The target is a DUF2203 domain-containing protein from Planctomycetota, and the binder is a nanobody (VHH).

Target sequence: MGSEKDASDSQSAEKQFTVDSANKTLPLVRAIVRDIVELYRDVSERKSRLEGLRKRRGKSSQSQDDPYREEVEQIQQDLDKDVAKLQGFVDELNDIGIELKDPAVGLVDFPTQMDGKTAFLCWQLGETEVQFWHTVEAGYANKEPLTTRPTDHAV

Starting nanobody: QVQLVESGGGLVQAGDSLRLSCAASGLPSSFNVMGWFRQAPGREREFVASIFLDFGPSYGTDSVKGRFAISRDNAKNTMYLQMNSLKPEDTAVYYCAARSFWTRRNKYDYWGQGTQVTVSS

In silico complex, binder last:
Amino acid sequence: MGSEKDASDSQSAEKQFTVDSANKTLPLVRAIVRDIVELYRDVSERKSRLEGLRKRRGKSSQSQDDPYREEVEQIQQDLDKDVAKLQGFVDELNDIGIELKDPAVGLVDFPTQMDGKTAFLCWQLGETEVQFWHTVEAGYANKEPLTTRPTDHAV
Amino acid sequence: QVQLVESGGGLVQAGDSLRLSCAASGLPSSFNVMGWFRQAPGREREFVASIFLDFGPSYGTDSVKGRFAISRDNAKNTMYLQMNSLKPEDTAVYYCAARSFWTRRNKYDYWGQGTQVTVSS
């Protein structure tokens, strides 16, 4: 799959979704987002614990004489491996054309067009299907139910 | 106002080393990946290396692996590119850039003005 080495080419056109095409992706998207949410929580907890260890030990966590130096280094290496795994999950979403908005709760946006303008269909882990949308300006906080838009056209 | 300012470029000979710096100011915390790109005259801009600021892992393109290393100094809000064993084909303008980890890898929203690196044979 693509890597950051491709970023200099600026070659991707953003995919546009309809409600139906977004919902057809949900079985895959849900699996990926669940993995992201679980791994993000775990990585965040381990980072917090590691920062706490370093803080209580003061300067000793940086010293060659610190008896726990190897343990701290191993925890950091394990975190680095899991961050690489997390990047892989995010890459899977982005390859589908979906934007992750909140890794803690599993909120994603599907780029779409509403009345010829850029908008987003939004979905959060735990929801059965795509039911909301928002404009770029309004954001997720001011999302609207799809049932309040009588015309929902792909452009 | 977001600013990314590169420094450390110059003229060197093949085999020499240089260290580039990128000082960031005003960068929102959600922009937690910083990267280096380069562009030679008449060629497309290409990715060199990036680093995930929150947790630390870094990545580099194959053509510079073993020769270039990316790092950061969180206290100074500065990213570095250590370039060793420079070759004439490394000659380019080097750009610092920033993106969110959670967005597409090729979607860098903030860019510096660039610093020239010239490697003579």

The target's site is mostly helical. It offers a hydrophobic patch, including Tyr40, Val43, Val83, Leu86 and Val90, alongside polar residues such as Asp80, Gln87, Asp91 and Asn94. The nanobody reaches it with its CDR2 and CDR3 loops. Numbering runs sequentially along each chain, without an antibody scheme.

Nothing here is measured: all structures and effects on binding are computed predictions. Each step mutates the running best, initially the starting nanobody, and only improvements carry forward.

## Step 1: Position 52

What happens to binding when the nanobody carries tyrosine in place of Phe52?

Result: Binding probably stays level, so phenylalanine remains. Either ring at this CDR2 position rests against target Val83. The pose shifts, and binder Asp54 trades a backbone hydrogen bond to target Lys47 for a salt bridge, with no apparent net benefit.

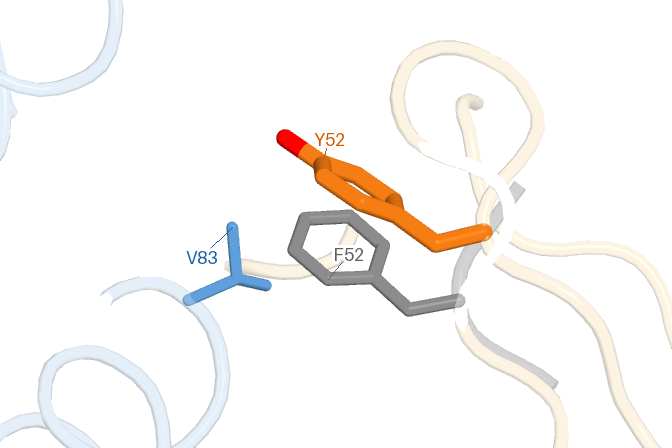
Tyrosine in place of Phe52 beside target Val83, with the old side chain gray, the new one orange and the target blue. Dashes in these pictures mark polar contacts in a single prediction; some don't hold up in repeat predictions, and the text doesn't count them.

## Step 2: Positions 50 and 101

What happens if we go with threonine in place of Ser50 and asparagine in place of Phe101?

Result: Predicted binding gets much weaker, and no reliable pose emerges. Binder Ser50 has no steady target contact, whereas Phe101 in CDR3 lies against target Val83, Leu86 and Gln87. Losing that ring is the likelier cause, though the mutations are not separated.

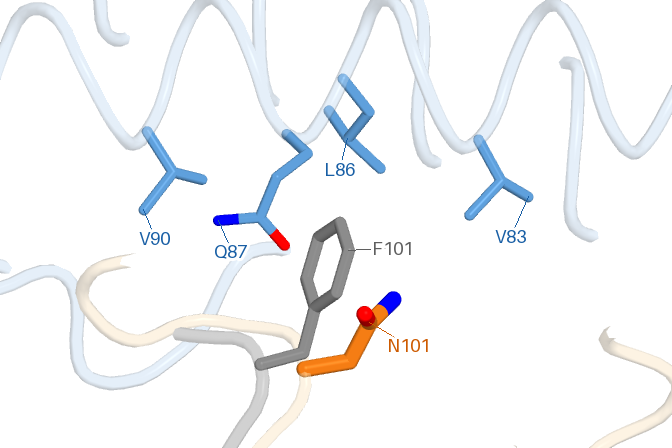
Asparagine in place of Phe101, with target Val83, Leu86, Gln87 and Val90.

## Step 3: Positions 55 and 102

Does asparagine in place of Phe55, with methionine in place of Trp102, sacrifice binding strength?

Result: Yes, predicted strength falls, and the pose becomes uncertain. In the running best, Phe55 meets target Val43, Lys47 and Val83, while Trp102 spans target Tyr40, Leu86, Val90, Leu100 and Pro103. Removing both rings plausibly leaves too little cover for the hydrophobic patch.

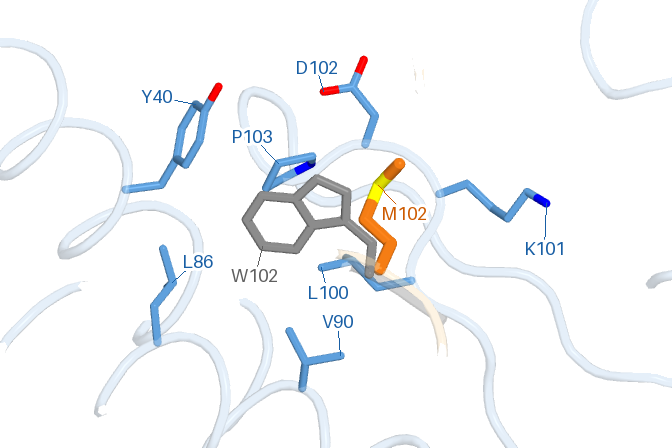
Methionine in place of Trp102, with target Tyr40, Leu86, Val90 and Leu100 through Pro103.

## Step 4: Positions 50 and 57

What happens to binding when the nanobody carries alanine in place of Ser50 and serine in place of Pro57?

Result: Binding probably improves, and both CDR2 mutations join the running best. Binder Ser57 keeps proline's contacts with target Asp80 and Val83 and adds a hydrogen bond to that aspartate. The pose shifts, bringing binder Phe55 against target Tyr40. The new bond may explain the gain, though binder Ala50 could help without any steady contact.

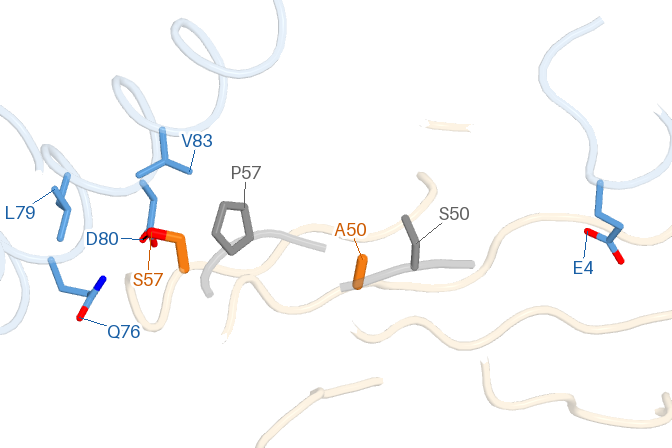
Serine in place of Pro57 and alanine in place of Ser50, with target residues including Gln76, Asp80 and Val83.

## Step 5: Position 99

What happens if we go with glutamate in place of Arg99?

Result: Predicted binding gets far weaker, with no dependable pose. Arg99 in CDR3 hydrogen-bonds to target Gln87. Glutamate is shorter, cannot donate such a bond and brings negative charge toward a site bearing several aspartates, any of which could matter.

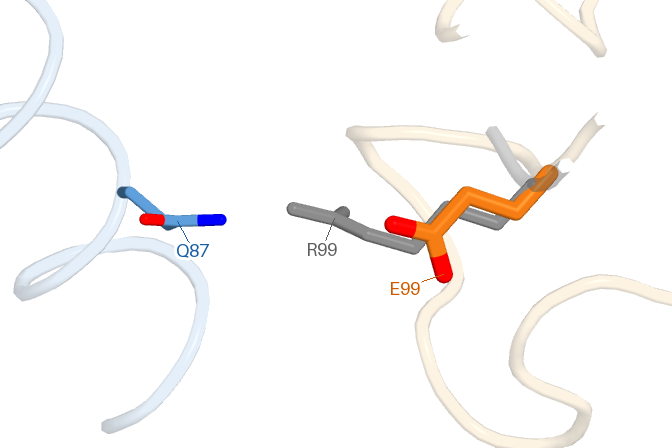
Glutamate in place of Arg99, with target Gln87.

## Step 6: Positions 55 and 105

Does arginine in place of Phe55, with tyrosine in place of Arg105, sacrifice binding strength?

Result: Yes, a large loss is predicted, and the binder cannot be placed reliably. Its Phe55 normally lies against target Tyr40, Val43 and Val83, probably poor surroundings for a charge. The salt bridge from binder Arg105 to target Asp91 is also removed.

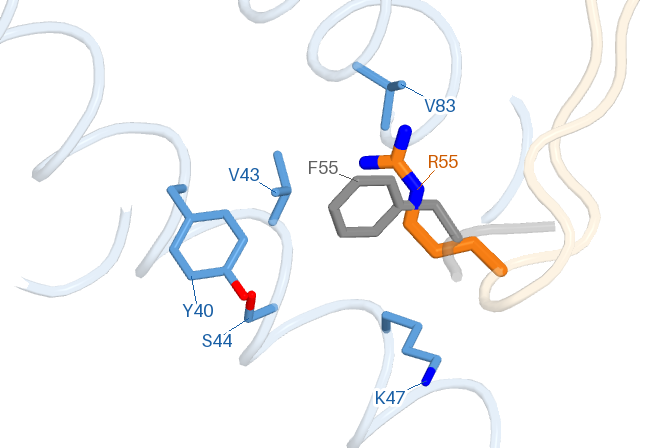
Arginine in place of Phe55, overlaid on the earlier pose, with target Tyr40, Val43, Ser44, Lys47 and Val83.

## Step 7: Positions 105 and 108

What happens to binding when the nanobody carries tyrosine in place of Arg105 and methionine in place of Tyr108?

Result: Binding probably deteriorates. Binder Tyr105 still meets target Gln87, but a backbone hydrogen bond replaces the salt bridge to target Asp91. Binder Arg104 also loses hold of target Asn94, so the ring may unsettle CDR3. Binder Tyr108 only grazes the target, and its replacement makes no steady contact.

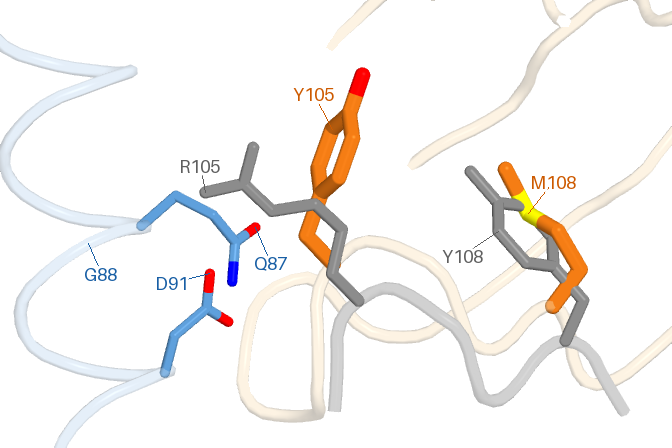
Tyrosine in place of Arg105 and methionine in place of Tyr108, with target Gln87, Gly88 and Asp91.

## Step 8: Positions 101 and 102

What happens if we go with asparagine in place of Phe101 and glutamate in place of Trp102?

Result: Predicted binding gets weaker. In a different pose, binder Asn101 hydrogen-bonds to target Tyr40 and touches target Pro103, while binder Glu102 merely brushes target Asp102. These polar side chains apparently cannot replace the rings' packing against target Leu86 and Val90.

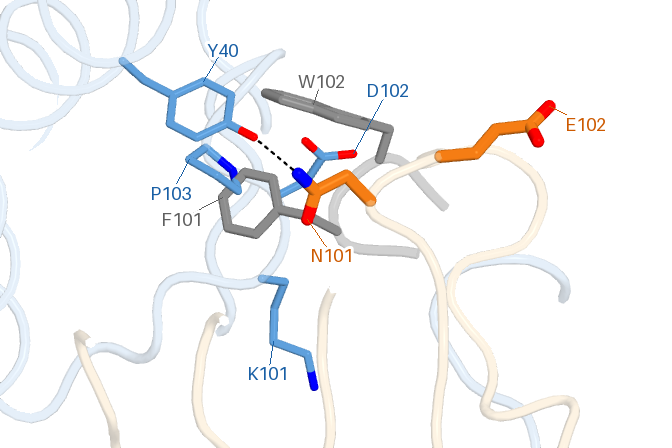
Asparagine in place of Phe101 and glutamate in place of Trp102, with the old binder overlaid on the new pose near target Tyr40 and Lys101 through Pro103.

## Step 9: Positions 52 and 99

Does tyrosine in place of Phe52, with serine in place of Arg99, sacrifice binding strength?

Result: Yes, predicted strength drops sharply, and no clear pose remains. Serine is probably too short to reproduce arginine's hydrogen bond to target Gln87. Steps 1 and 5 point toward the lost arginine, although tyrosine may contribute.

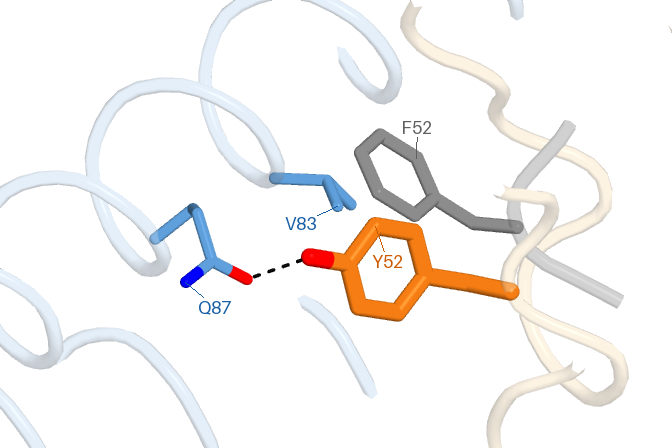
Tyrosine in place of Phe52, with target Val83 and Gln87.

## Step 10: Positions 54 and 103

What happens to binding when the nanobody carries serine in place of Asp54 and isoleucine in place of Thr103?

Result: Binding probably deteriorates. Binder Ser54 keeps the backbone hydrogen bond to target Lys47 but lacks a complementary charge. Binder Ile103 loses threonine's backbone bond to target Asn94 and only skims the surface. Either change could be responsible.

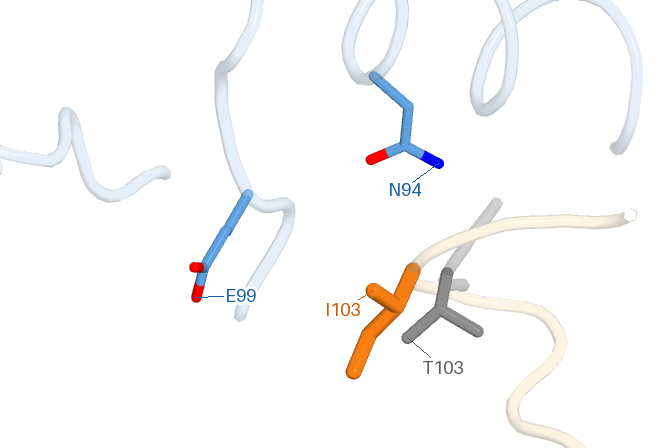
Isoleucine in place of Thr103, with target Asn94 and Glu99.

## Step 11: Positions 55 and 99

What happens if we go with glutamine in place of both Phe55 and Arg99?

Result: Predicted binding gets much weaker, leaving no trustworthy pose. The binder gives up a ring on the hydrophobic patch and the arginine that bonds to target Gln87. Glutamine can form hydrogen bonds, but may lack the nonpolar surface, reach or charge needed here.

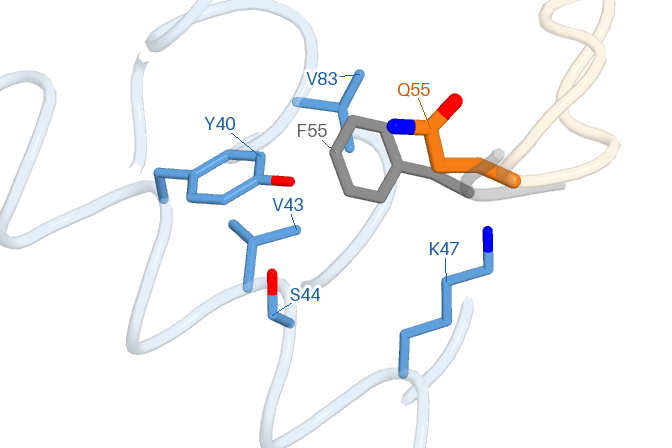
Glutamine in place of Phe55, with target Tyr40, Val43, Ser44, Lys47 and Val83.

## Step 12: Position 105

Does serine in place of Arg105 sacrifice binding strength?

Result: No, predicted strength improves, and Ser105 joins the running best. The salt bridge to target Asp91 gives way to backbone and side-chain hydrogen bonds with the same residue. Contact with target Gln87 persists, and binder Phe52 now reaches it too. A small polar group seems to fit better than a long charged one.

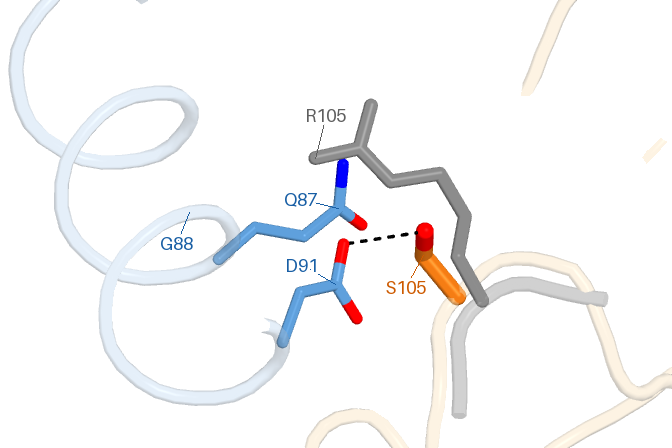
Serine in place of Arg105, with target Gln87, Gly88 and Asp91.

## Step 13: Position 52

What happens to binding when this running best carries tyrosine in place of Phe52?

Result: Binding probably deteriorates. The ring keeps target Val83 but loses target Gln87, and binder Phe55 leaves target Leu86. A new backbone bond from binder Phe101 to target Gln87 apparently fails to compensate. A mutation that is neutral in one design can be costly in another.

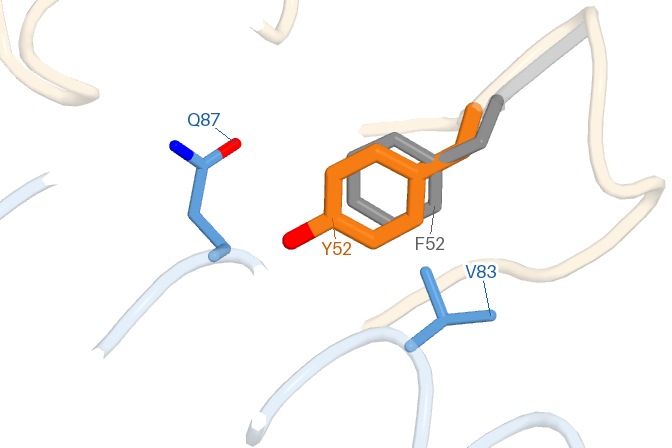
Tyrosine in place of Phe52, with target Val83 and Gln87.

## Step 14: Position 58

What happens if we go with threonine in place of Ser58?

Result: Predicted binding gets weaker. Either CDR2 residue only grazes target Asp80, so local contacts do not explain the loss. Elsewhere, binder Phe52 leaves target Gln87 and binder Gly56 loses its backbone bond to target Gln76, although CDR3 gains backbone bonds to target Gln87.

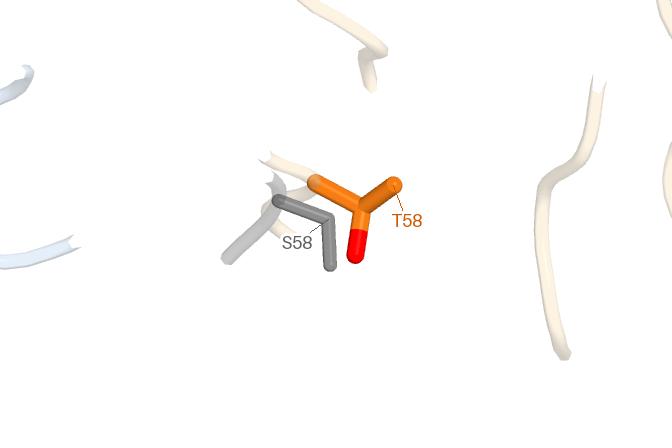
Threonine in place of Ser58 in the binder.

## Step 15: Positions 52 and 102

Does tyrosine in place of Phe52, with methionine in place of Trp102, sacrifice binding strength?

Result: No, predicted strength improves, and both mutations are kept. Binder Tyr52 retains the packing against target Val83 and Gln87 and adds a hydrogen bond to the latter. Binder Met102 lies against target Leu100, Lys101 and Pro103, with a backbone bond to target Asn94.

Binder Phe101 leaves target Val83 and takes over tryptophan's contacts with target Tyr40 and Val90. Since tyrosine alone fares worse in step 13, the slimmer methionine may permit a rearrangement that suits it. Methionine is never tested alone; its poorer showing in step 3 may reflect the loss of binder Phe55.

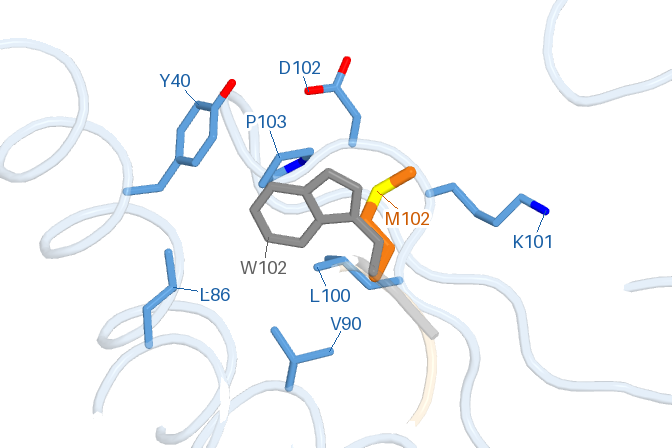
Methionine in place of Trp102, with target Tyr40, Leu86, Val90 and Leu100 through Pro103.

## What this target wants

The overall best design carries Ala50, Tyr52, Ser57, Met102 and Ser105. It is predicted to bind far better than the start, with a confidently modelled interface.

Final nanobody: QVQLVESGGGLVQAGDSLRLSCAASGLPSSFNVMGWFRQAPGREREFVAAIYLDFGSSYGTDSVKGRFAISRDNAKNTMYLQMNSLKPEDTAVYYCAARSFMTRSNKYDYWGQGTQVTVSS

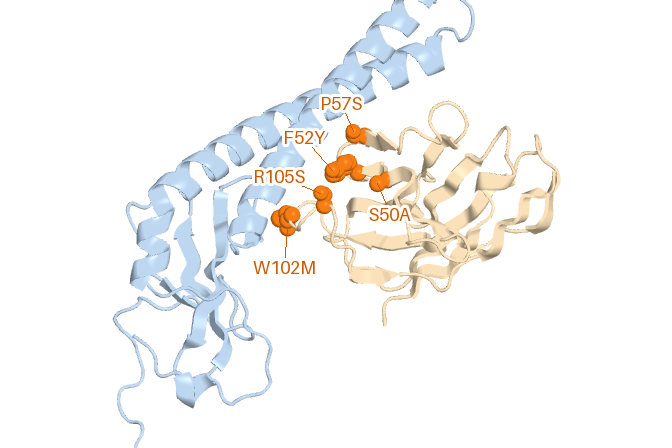
The final complex, with the target pale blue, the binder pale orange and the mutated side chains as orange spheres.

The predictions favor a binder that covers the hydrophobic patch with aromatic rings at positions 55 and 101, beside a nonpolar residue at 102, best as methionine paired with Tyr52. Around that core they favor hydrogen bonds: binder Arg99 and Tyr52 to target Gln87, and small serines at binder positions 57 and 105 to target Asp80 and Asp91. Binder Arg104, never mutated, adds salt bridges to target Asp91 and Asp95.

The predictions disfavor every design that replaces binder Arg99 or puts a polar or charged residue at 55 or 101, though most of this evidence comes from paired mutations. They also argue against threonine at 58 and, less certainly, tyrosine at 105 or serine at 54 combined with isoleucine at 103.